Researcher: The target is a DinB-like domain-containing protein from Actinomycetota.

Its sequence is: MWSPLEYACHVRDVCRIFRGRLEMMLREDDPVFPNWDQDEAAVEDAYNAQDPETVGRQFADEAQATAAAFDAVKSGEWDRTGRRGDGKDFTISSFARYFLHDIEHHLKDAEPARR

The starting minibinder is: MLEEKIKNLVENDLGELKDFIKEKLKNKEYEDLIKVLEYIKKLAEEKPSKAVAGYAEFMAPMVNYFREEQPEDFIEALGKFTADEMIEFLKERI

Computed backbone of the complex, before any changes:
């Protein structure tokens, strides 16, 4: 179960990774995304030890870059595709919905809070 | 009309949306910000890429405002990322 700080680190990194995947789908024809393990990243990058001030600034910067990238997608591009390494298919439209639900599902899919 | 302004900002003018959000936060006009979040949720069904853009643009100034101006609430704000979570967070402060 992630603290507010760890969850902010996660969303910062999701913004960066998912922006990269969006850019791949715009640049390439049906790309396969590099693997990214969000639980492994949380441990390897020691999310719970990061500085809240620094994380807040990084989060805001990544969120702003992600906003600009998704805003720039043209309506003719919504159907461009990409795939995860496990074979799950996306259009840019379904990827955007997945992005919104991924953040929400992290909170809801976790076991009840442990102390 | 406020509703038409919000629609235009979210869909067509993300830079101006950012400034709108900053001003509403500074003036503690959270009801208007809740309307922005509600519109973004609605937009997600039809234009999910635009909804992500609006949502991401909302998160940045919100986190920065609480970090810089309302530090007693910053850590709590830092953990609010879904539209529903942000709406509830703002409602509690009206």
């Amino acid at each position: 179960m992630w603290s507010p700080l760890e969850y902010a680190c996660h969303v910062r990194d999701v913004c960066r990774i998912f922006r990269g995947r969006l850019e791949m789908m715009l640049r390439e024809d049906d790309p396969v995304f590099p693997n990214w393990d969000q639980d492994e990243a949380a441990v390897e990058d020691a999310y719970n030890a990061q500085d809240p001030e620094t994380v807040g600034r990084q989060f805001a910067d990544e969120a702003q870059a992600t906003a600009a990238a998704f805003d720039a997608v043209k309506s003719g591009e919504w159907d461009r595709t990409g795939r995860r390494g496990d074979g799950k298919d996306f259009t840019i439209s379904s990827f955007a919905r997945y992005f919104l639900h991924d953040i929400e599902h992290h909170l809801k899919d976790a076991e009840p809070a442990r102390r | 009309m406020l509703e038409e302004k919000i629609k235009n900002l979210v869909e067509n003018d993300l830079g101006e949306l950012k400034d709108f959000i900053k001003e509403k936060l500074k003036n503690k006009e959270y009801e208007d910000l809740i309307k922005v979040l509600e519109y973004i949720k609605k937009l997600a069904e039809e234009k999910p890429s635009k909804a992500v853009a609006g949502y991401a643009e909302f998160m940045a100034p919100m986190v920065n405002y609480f970090r810089e101006e309302q530090p007693e609430d910053f850590i709590e704000a830092l953990g609010k990322f879904t539209a529903d979570e942000m709406i509830e967070f703002l409602k509690e402060r009206i």

Modeller: All structures and effects here are computed rather than measured, each effect by comparing predicted interfaces.

Researcher: With the starting design as the template, what does L78->K do? This leucine in binder helix 5 rests against the target's L5 and A8.

Modeller: Predicted binding is much weaker, and the mutant cannot be placed reliably on the target. Those partners are nonpolar, so lysine probably loses water around its charge with nothing to compensate.

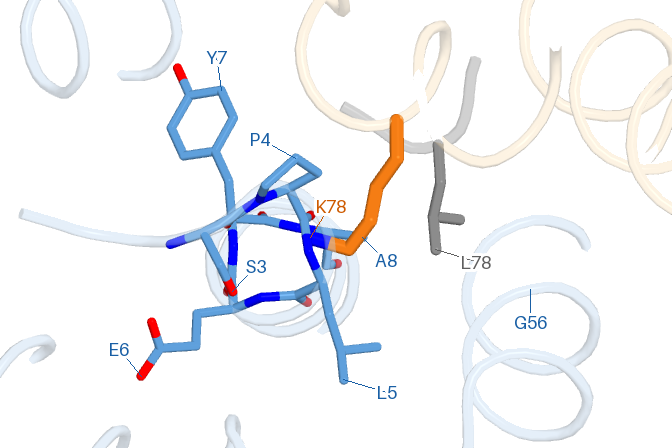
L78->K laid onto the template's pose near target L5, Y7 and A8, with the old side chain gray, the new one orange and target residues blue. Here and below, any dashes link polar atoms that lie close in one sampled model; a bond that most other predictions lack is treated as absent in the text.

Researcher: R67 in binder helix 4 forms a salt bridge with target E53, but also touches the like-charged target R57. What about R67->K?

Modeller: It is predicted to be strongly deleterious, with no dependable binding arrangement. Positive charge alone seems insufficient: arginine's longer reach and flat, hydrogen-bonding guanidinium group may both matter.

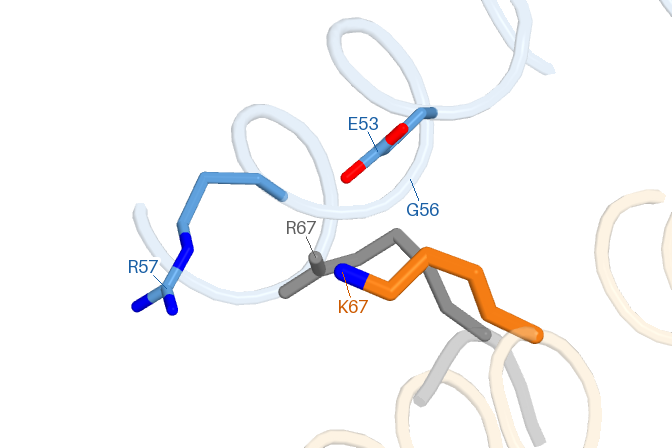
R67->K beside target E53, G56 and R57.

Researcher: Binder P48, at the start of helix 4, contacts target S93, A96 and R97. How does P48->V fare?

Modeller: It is predicted to weaken binding greatly, and the complex becomes uncertain. Valine is similar in size, so the loss may reflect proline's ring shape or the way it restrains the backbone where the helix begins.

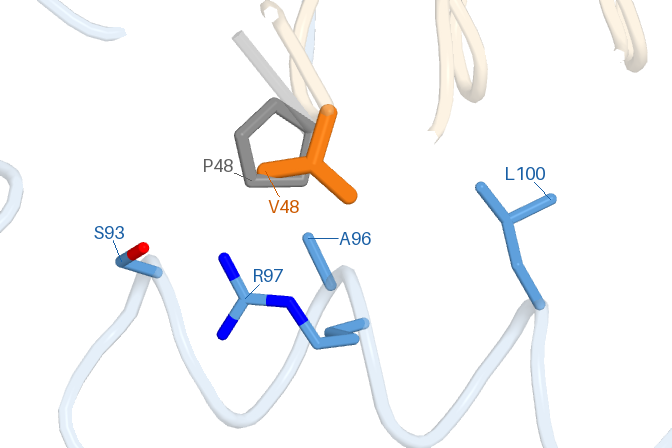
P48->V with target S93, A96, R97 and L100.

Researcher: N64 in binder helix 4 only grazes target G56 and A60. What happens with N64->M?

Modeller: Predicted binding is weaker. Methionine settles against target R57 and A60, and binder Y55 reaches target I103, but binder M59 loses target A63 and binder R67 no longer packs against target R57. The added contacts may come at the expense of better ones nearby.

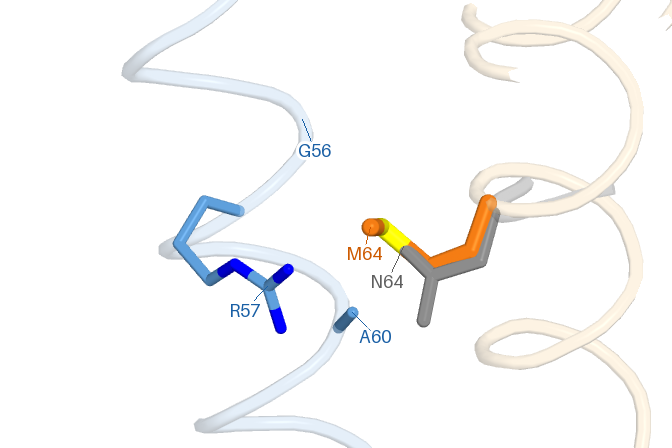
N64->M near target G56, R57 and A60.

Researcher: What if R67->D reverses the binder's charge next to target E53 and R57?

Modeller: That is predicted to be highly deleterious, leaving no trustworthy pose. Aspartate could in principle attract target R57, but it is short, gives up arginine's salt bridge and probably repels target E53.

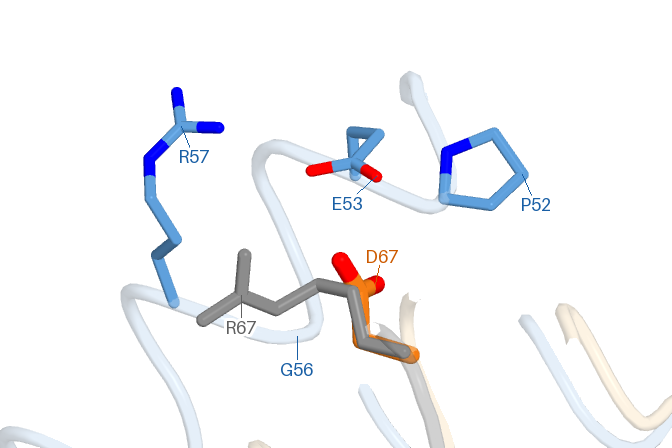
R67->D overlaid on the template's pose, with target P52, E53, G56 and R57.

Researcher: And L78->E, where the binder's leucine meets target L5 and A8?

Modeller: Predicted binding is far weaker, and the binder's placement is unresolved. Both charges fare badly here, suggesting that this patch needs a nonpolar partner.

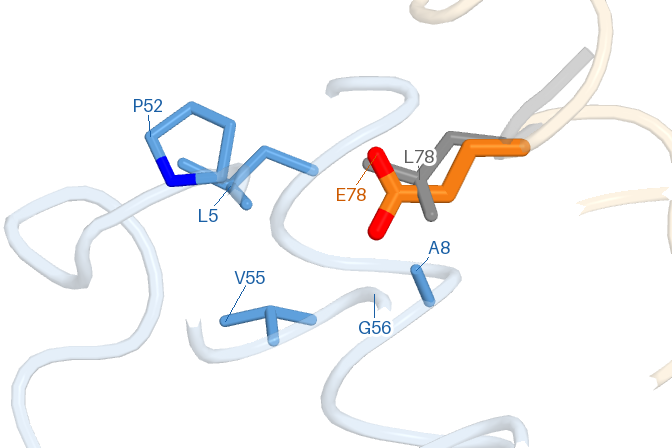
L78->E superimposed on the template's pose, near target L5, A8 and V55.

Researcher: K50 in binder helix 4 makes a salt bridge with target D71 and a hydrogen bond to its backbone. What does K50->S do?

Modeller: It is predicted to weaken binding sharply, and no convincing complex emerges. Serine is uncharged and probably too short to keep either link.

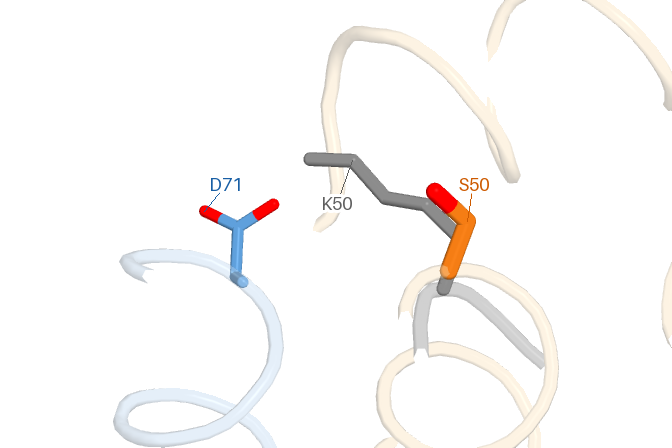
K50->S opposite target D71.

Researcher: How does L78->M compare with the binder leucine's packing against target L5 and A8?

Modeller: It is predicted to be deleterious, though less so than the charged replacements. Methionine keeps target A8 but loses L5, and binder P48 loses target S93. A flexible, unbranched chain seems to supply suitable chemistry without leucine's fit.

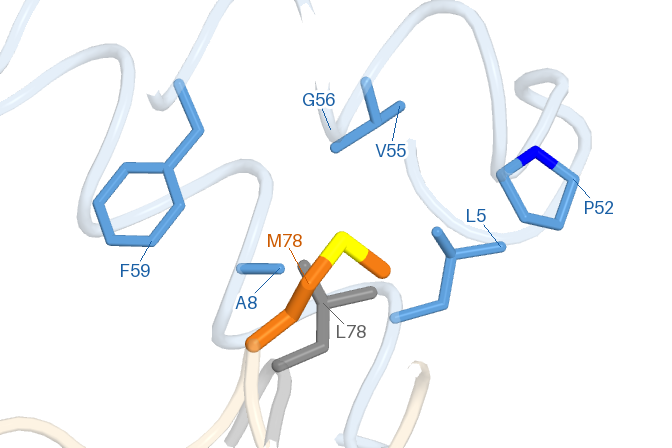
L78->M among target L5, A8, V55 and F59.

Researcher: And L78->Y, at that same contact with target L5 and A8?

Modeller: Predicted binding is much weaker. Tyrosine touches target A8, V55 and G56 but not L5, while binder A53 loses target A67. The ring may be too bulky to sit as leucine does, so shape appears to count alongside hydrophobicity.

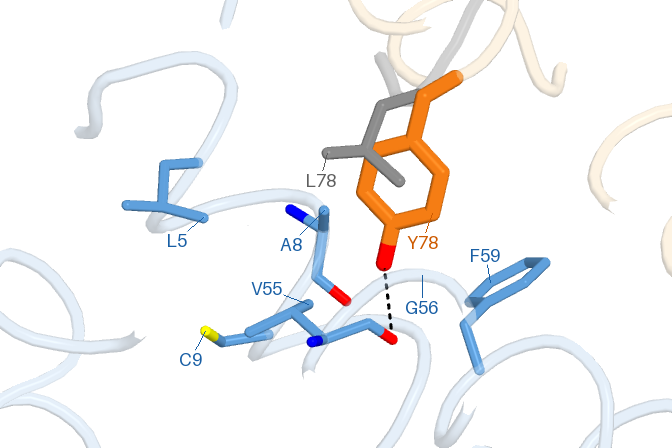
L78->Y with target L5, A8, V55 and G56.

Researcher: F74 in binder helix 5 lies against target P52 and G56. What is the effect of F74->K?

Modeller: The replacement is predicted to be strongly deleterious. Lysine forms a salt bridge with target E53 but abandons both packing contacts. An ion pair competing with water probably cannot repay the loss of a ring covering proline and glycine.

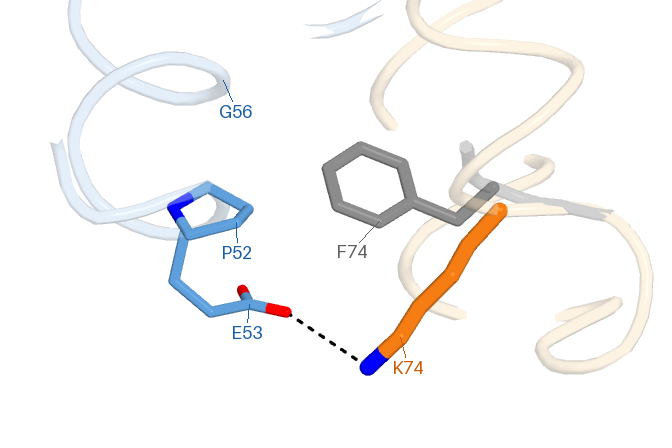
F74->K beside target P52, E53 and G56.

Researcher: V63 in binder helix 4 touches target G56 and F59. What about V63->K?

Modeller: Predicted binding is far weaker, with no reliable docking. Compact valine probably suits this close approach to the target helix, where a long, charged chain would be hard to house.

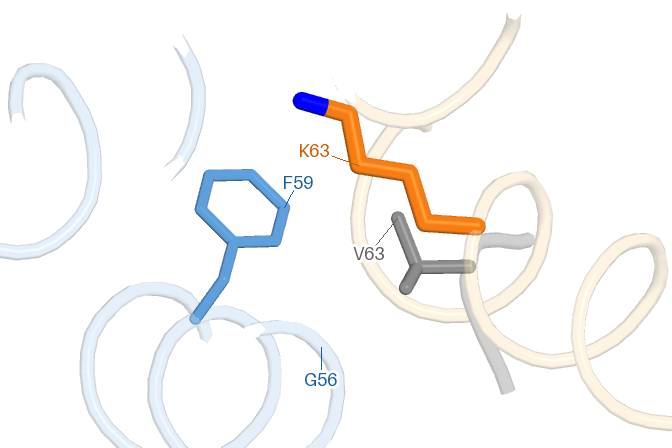
V63->K facing target G56 and F59.

Researcher: S49 in binder helix 4 hydrogen-bonds to the backbone of target F70. How does S49->V fare?

Modeller: It is predicted to strengthen binding, and this mutant becomes the template. Valine nestles among target F70, V73, W78 and I92. Binder K50 trades both links to target D71 for contact with target W78, binder F74 gains target E53, and binder A53 loses target A67. Filling a hydrophobic pocket apparently outweighs the lost polar bonds.

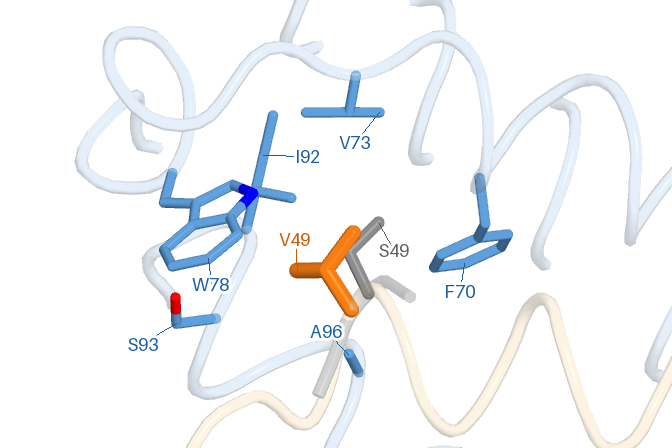
S49->V with target F70, V73, W78 and I92.

Researcher: E92 in binder helix 6 has no consistent contact with the target. What does E92->K do?

Modeller: It is predicted to be neutral, so the template keeps glutamate. Lysine finds no lasting partner either, and the site is probably too distant for its charge to matter.

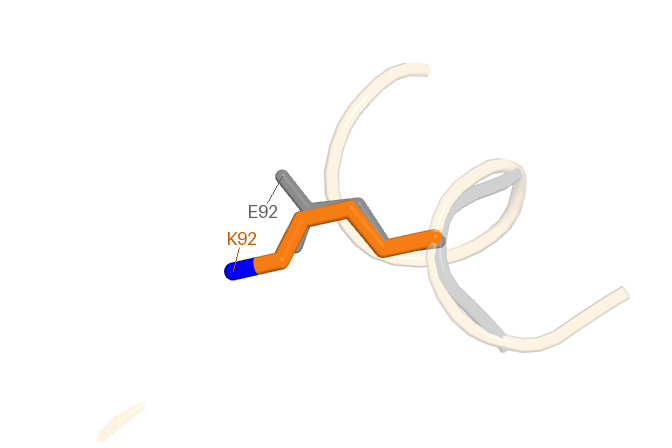
E92->K, with no target residue close enough to draw.

Researcher: A53 in binder helix 4 now sits against target F70 and D71. What happens with A53->Q?

Modeller: Predicted binding is much weaker, and the pose becomes doubtful. There is probably room for a methyl group here, but not for a longer polar chain.

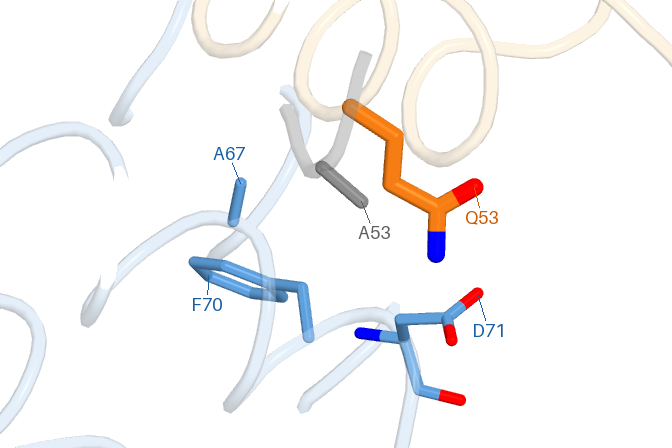
A53->Q near target A67, F70 and D71.

Researcher: L14 in binder helix 2 contacts target A67 and D71. And L14->W?

Modeller: It is predicted to weaken binding severely, with no well-defined complex. The large indole may crowd the target or the binder's own helices.

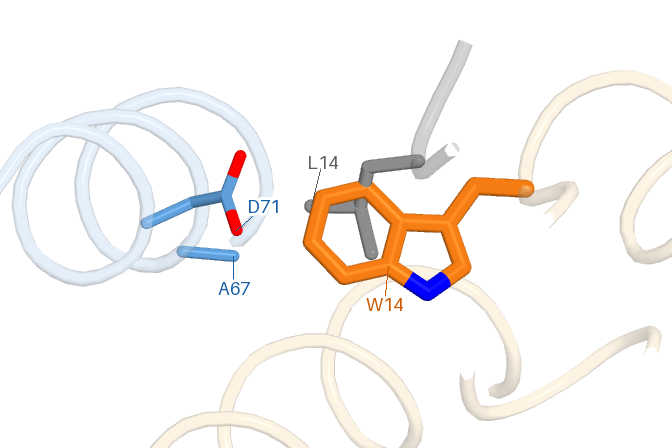
L14->W beside target A67 and D71.

Researcher: E45 in binder helix 3 makes a backbone hydrogen bond to target R97. What does E45->Q change?

Modeller: Predicted binding is about the same, and the replacement is not carried forward. Glutamine only brushes target R97, suggesting that neither that bond nor the negative charge contributes much.

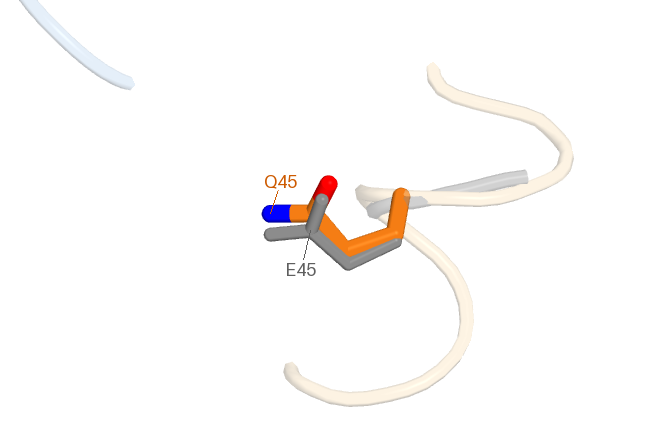
E45->Q, with no target residue within drawing range.

Researcher: Binder P48 still meets target S93, A96 and R97. How does P48->W do?

Modeller: It is predicted to be highly deleterious, and the binder has no credible placement. Tryptophan removes the backbone restraint and adds bulk, either of which could be responsible.

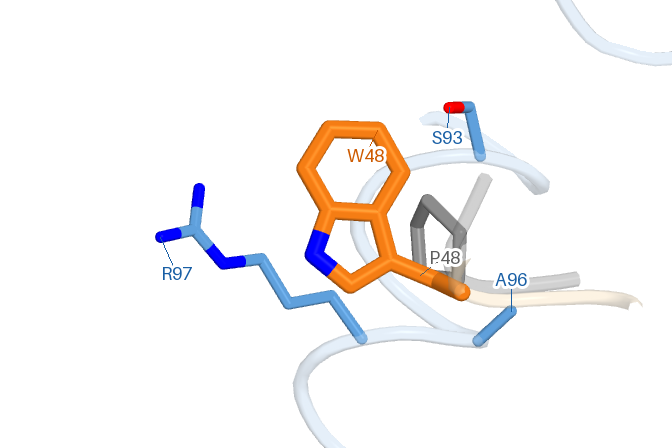
P48->W near target S93, A96 and R97.

Researcher: And P48->Y, against those same target residues?

Modeller: Again predicted binding is far weaker, without a settled pose. Since valine fares badly too, size alone seems an unlikely explanation, and proline's particular geometry probably matters.

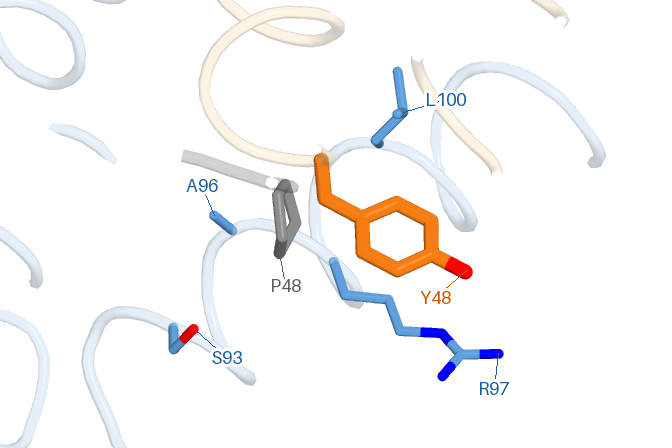
P48->Y with target S93, A96, R97 and L100.

Researcher: T82, in a binder loop, touches target E104. What is the effect of T82->S?

Modeller: It is predicted to be beneficial and joins the template. Serine still touches target E104. Binder Y55 gains target I103, while binder L14 loses target A67 and binder F74 loses target E53. Removing a methyl group may let the binder settle differently, but the contacts do not clearly explain the gain.

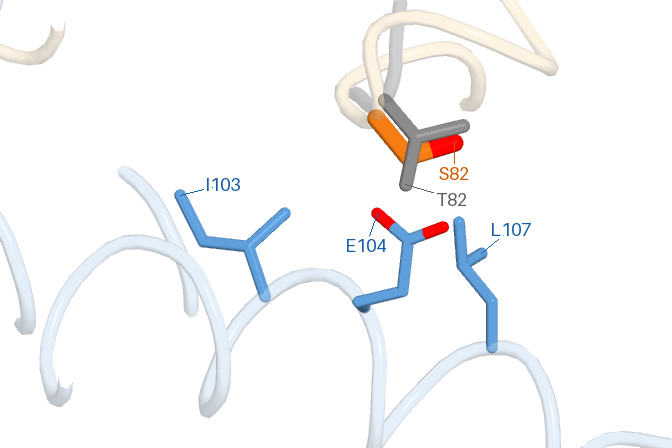
T82->S beside target I103, E104 and L107.

Researcher: Which design is best overall?

Modeller: The one carrying S49->V and T82->S. Its predicted binding is much stronger than the starting design's, and its interface is modelled with confidence.

Its sequence is: MLEEKIKNLVENDLGELKDFIKEKLKNKEYEDLIKVLEYIKKLAEEKPVKAVAGYAEFMAPMVNYFREEQPEDFIEALGKFSADEMIEFLKERI

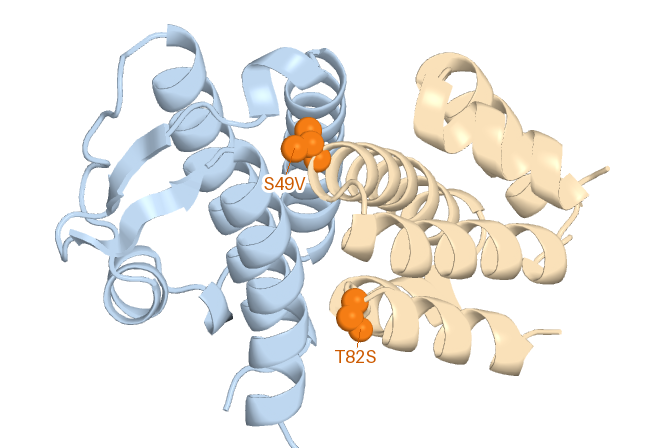
The whole final complex, with the target pale blue, the binder pale orange and the side chains from S49->V and T82->S as orange spheres.

Researcher: What does this target want from a binder?

Modeller: The predictions favor closely fitted nonpolar side chains along binder helix 4: proline at 48, valine at 49 for the pocket formed by target F70, V73, W78 and I92, alanine at 53, and valine at 63 against target G56 and F59. In helix 5 they favor phenylalanine at 74 over target P52 and G56, and leucine at 78 by target A8. Binder V52, Y55 and F81 also cover nonpolar surface, though no mutant tests them.

Among polar binder residues, they favor arginine at 67 paired with target E53, and serine over threonine at 82. Lysine is preferred to serine at 50, although that comparison precedes its shift toward target W78.

They disfavor charges at binder positions 63, 74 and 78, larger side chains at 14, 48 and 53, methionine at 64, and even methionine or tyrosine at 78. A new contact or salt bridge is not enough to strengthen predicted binding when it displaces packing that already fits.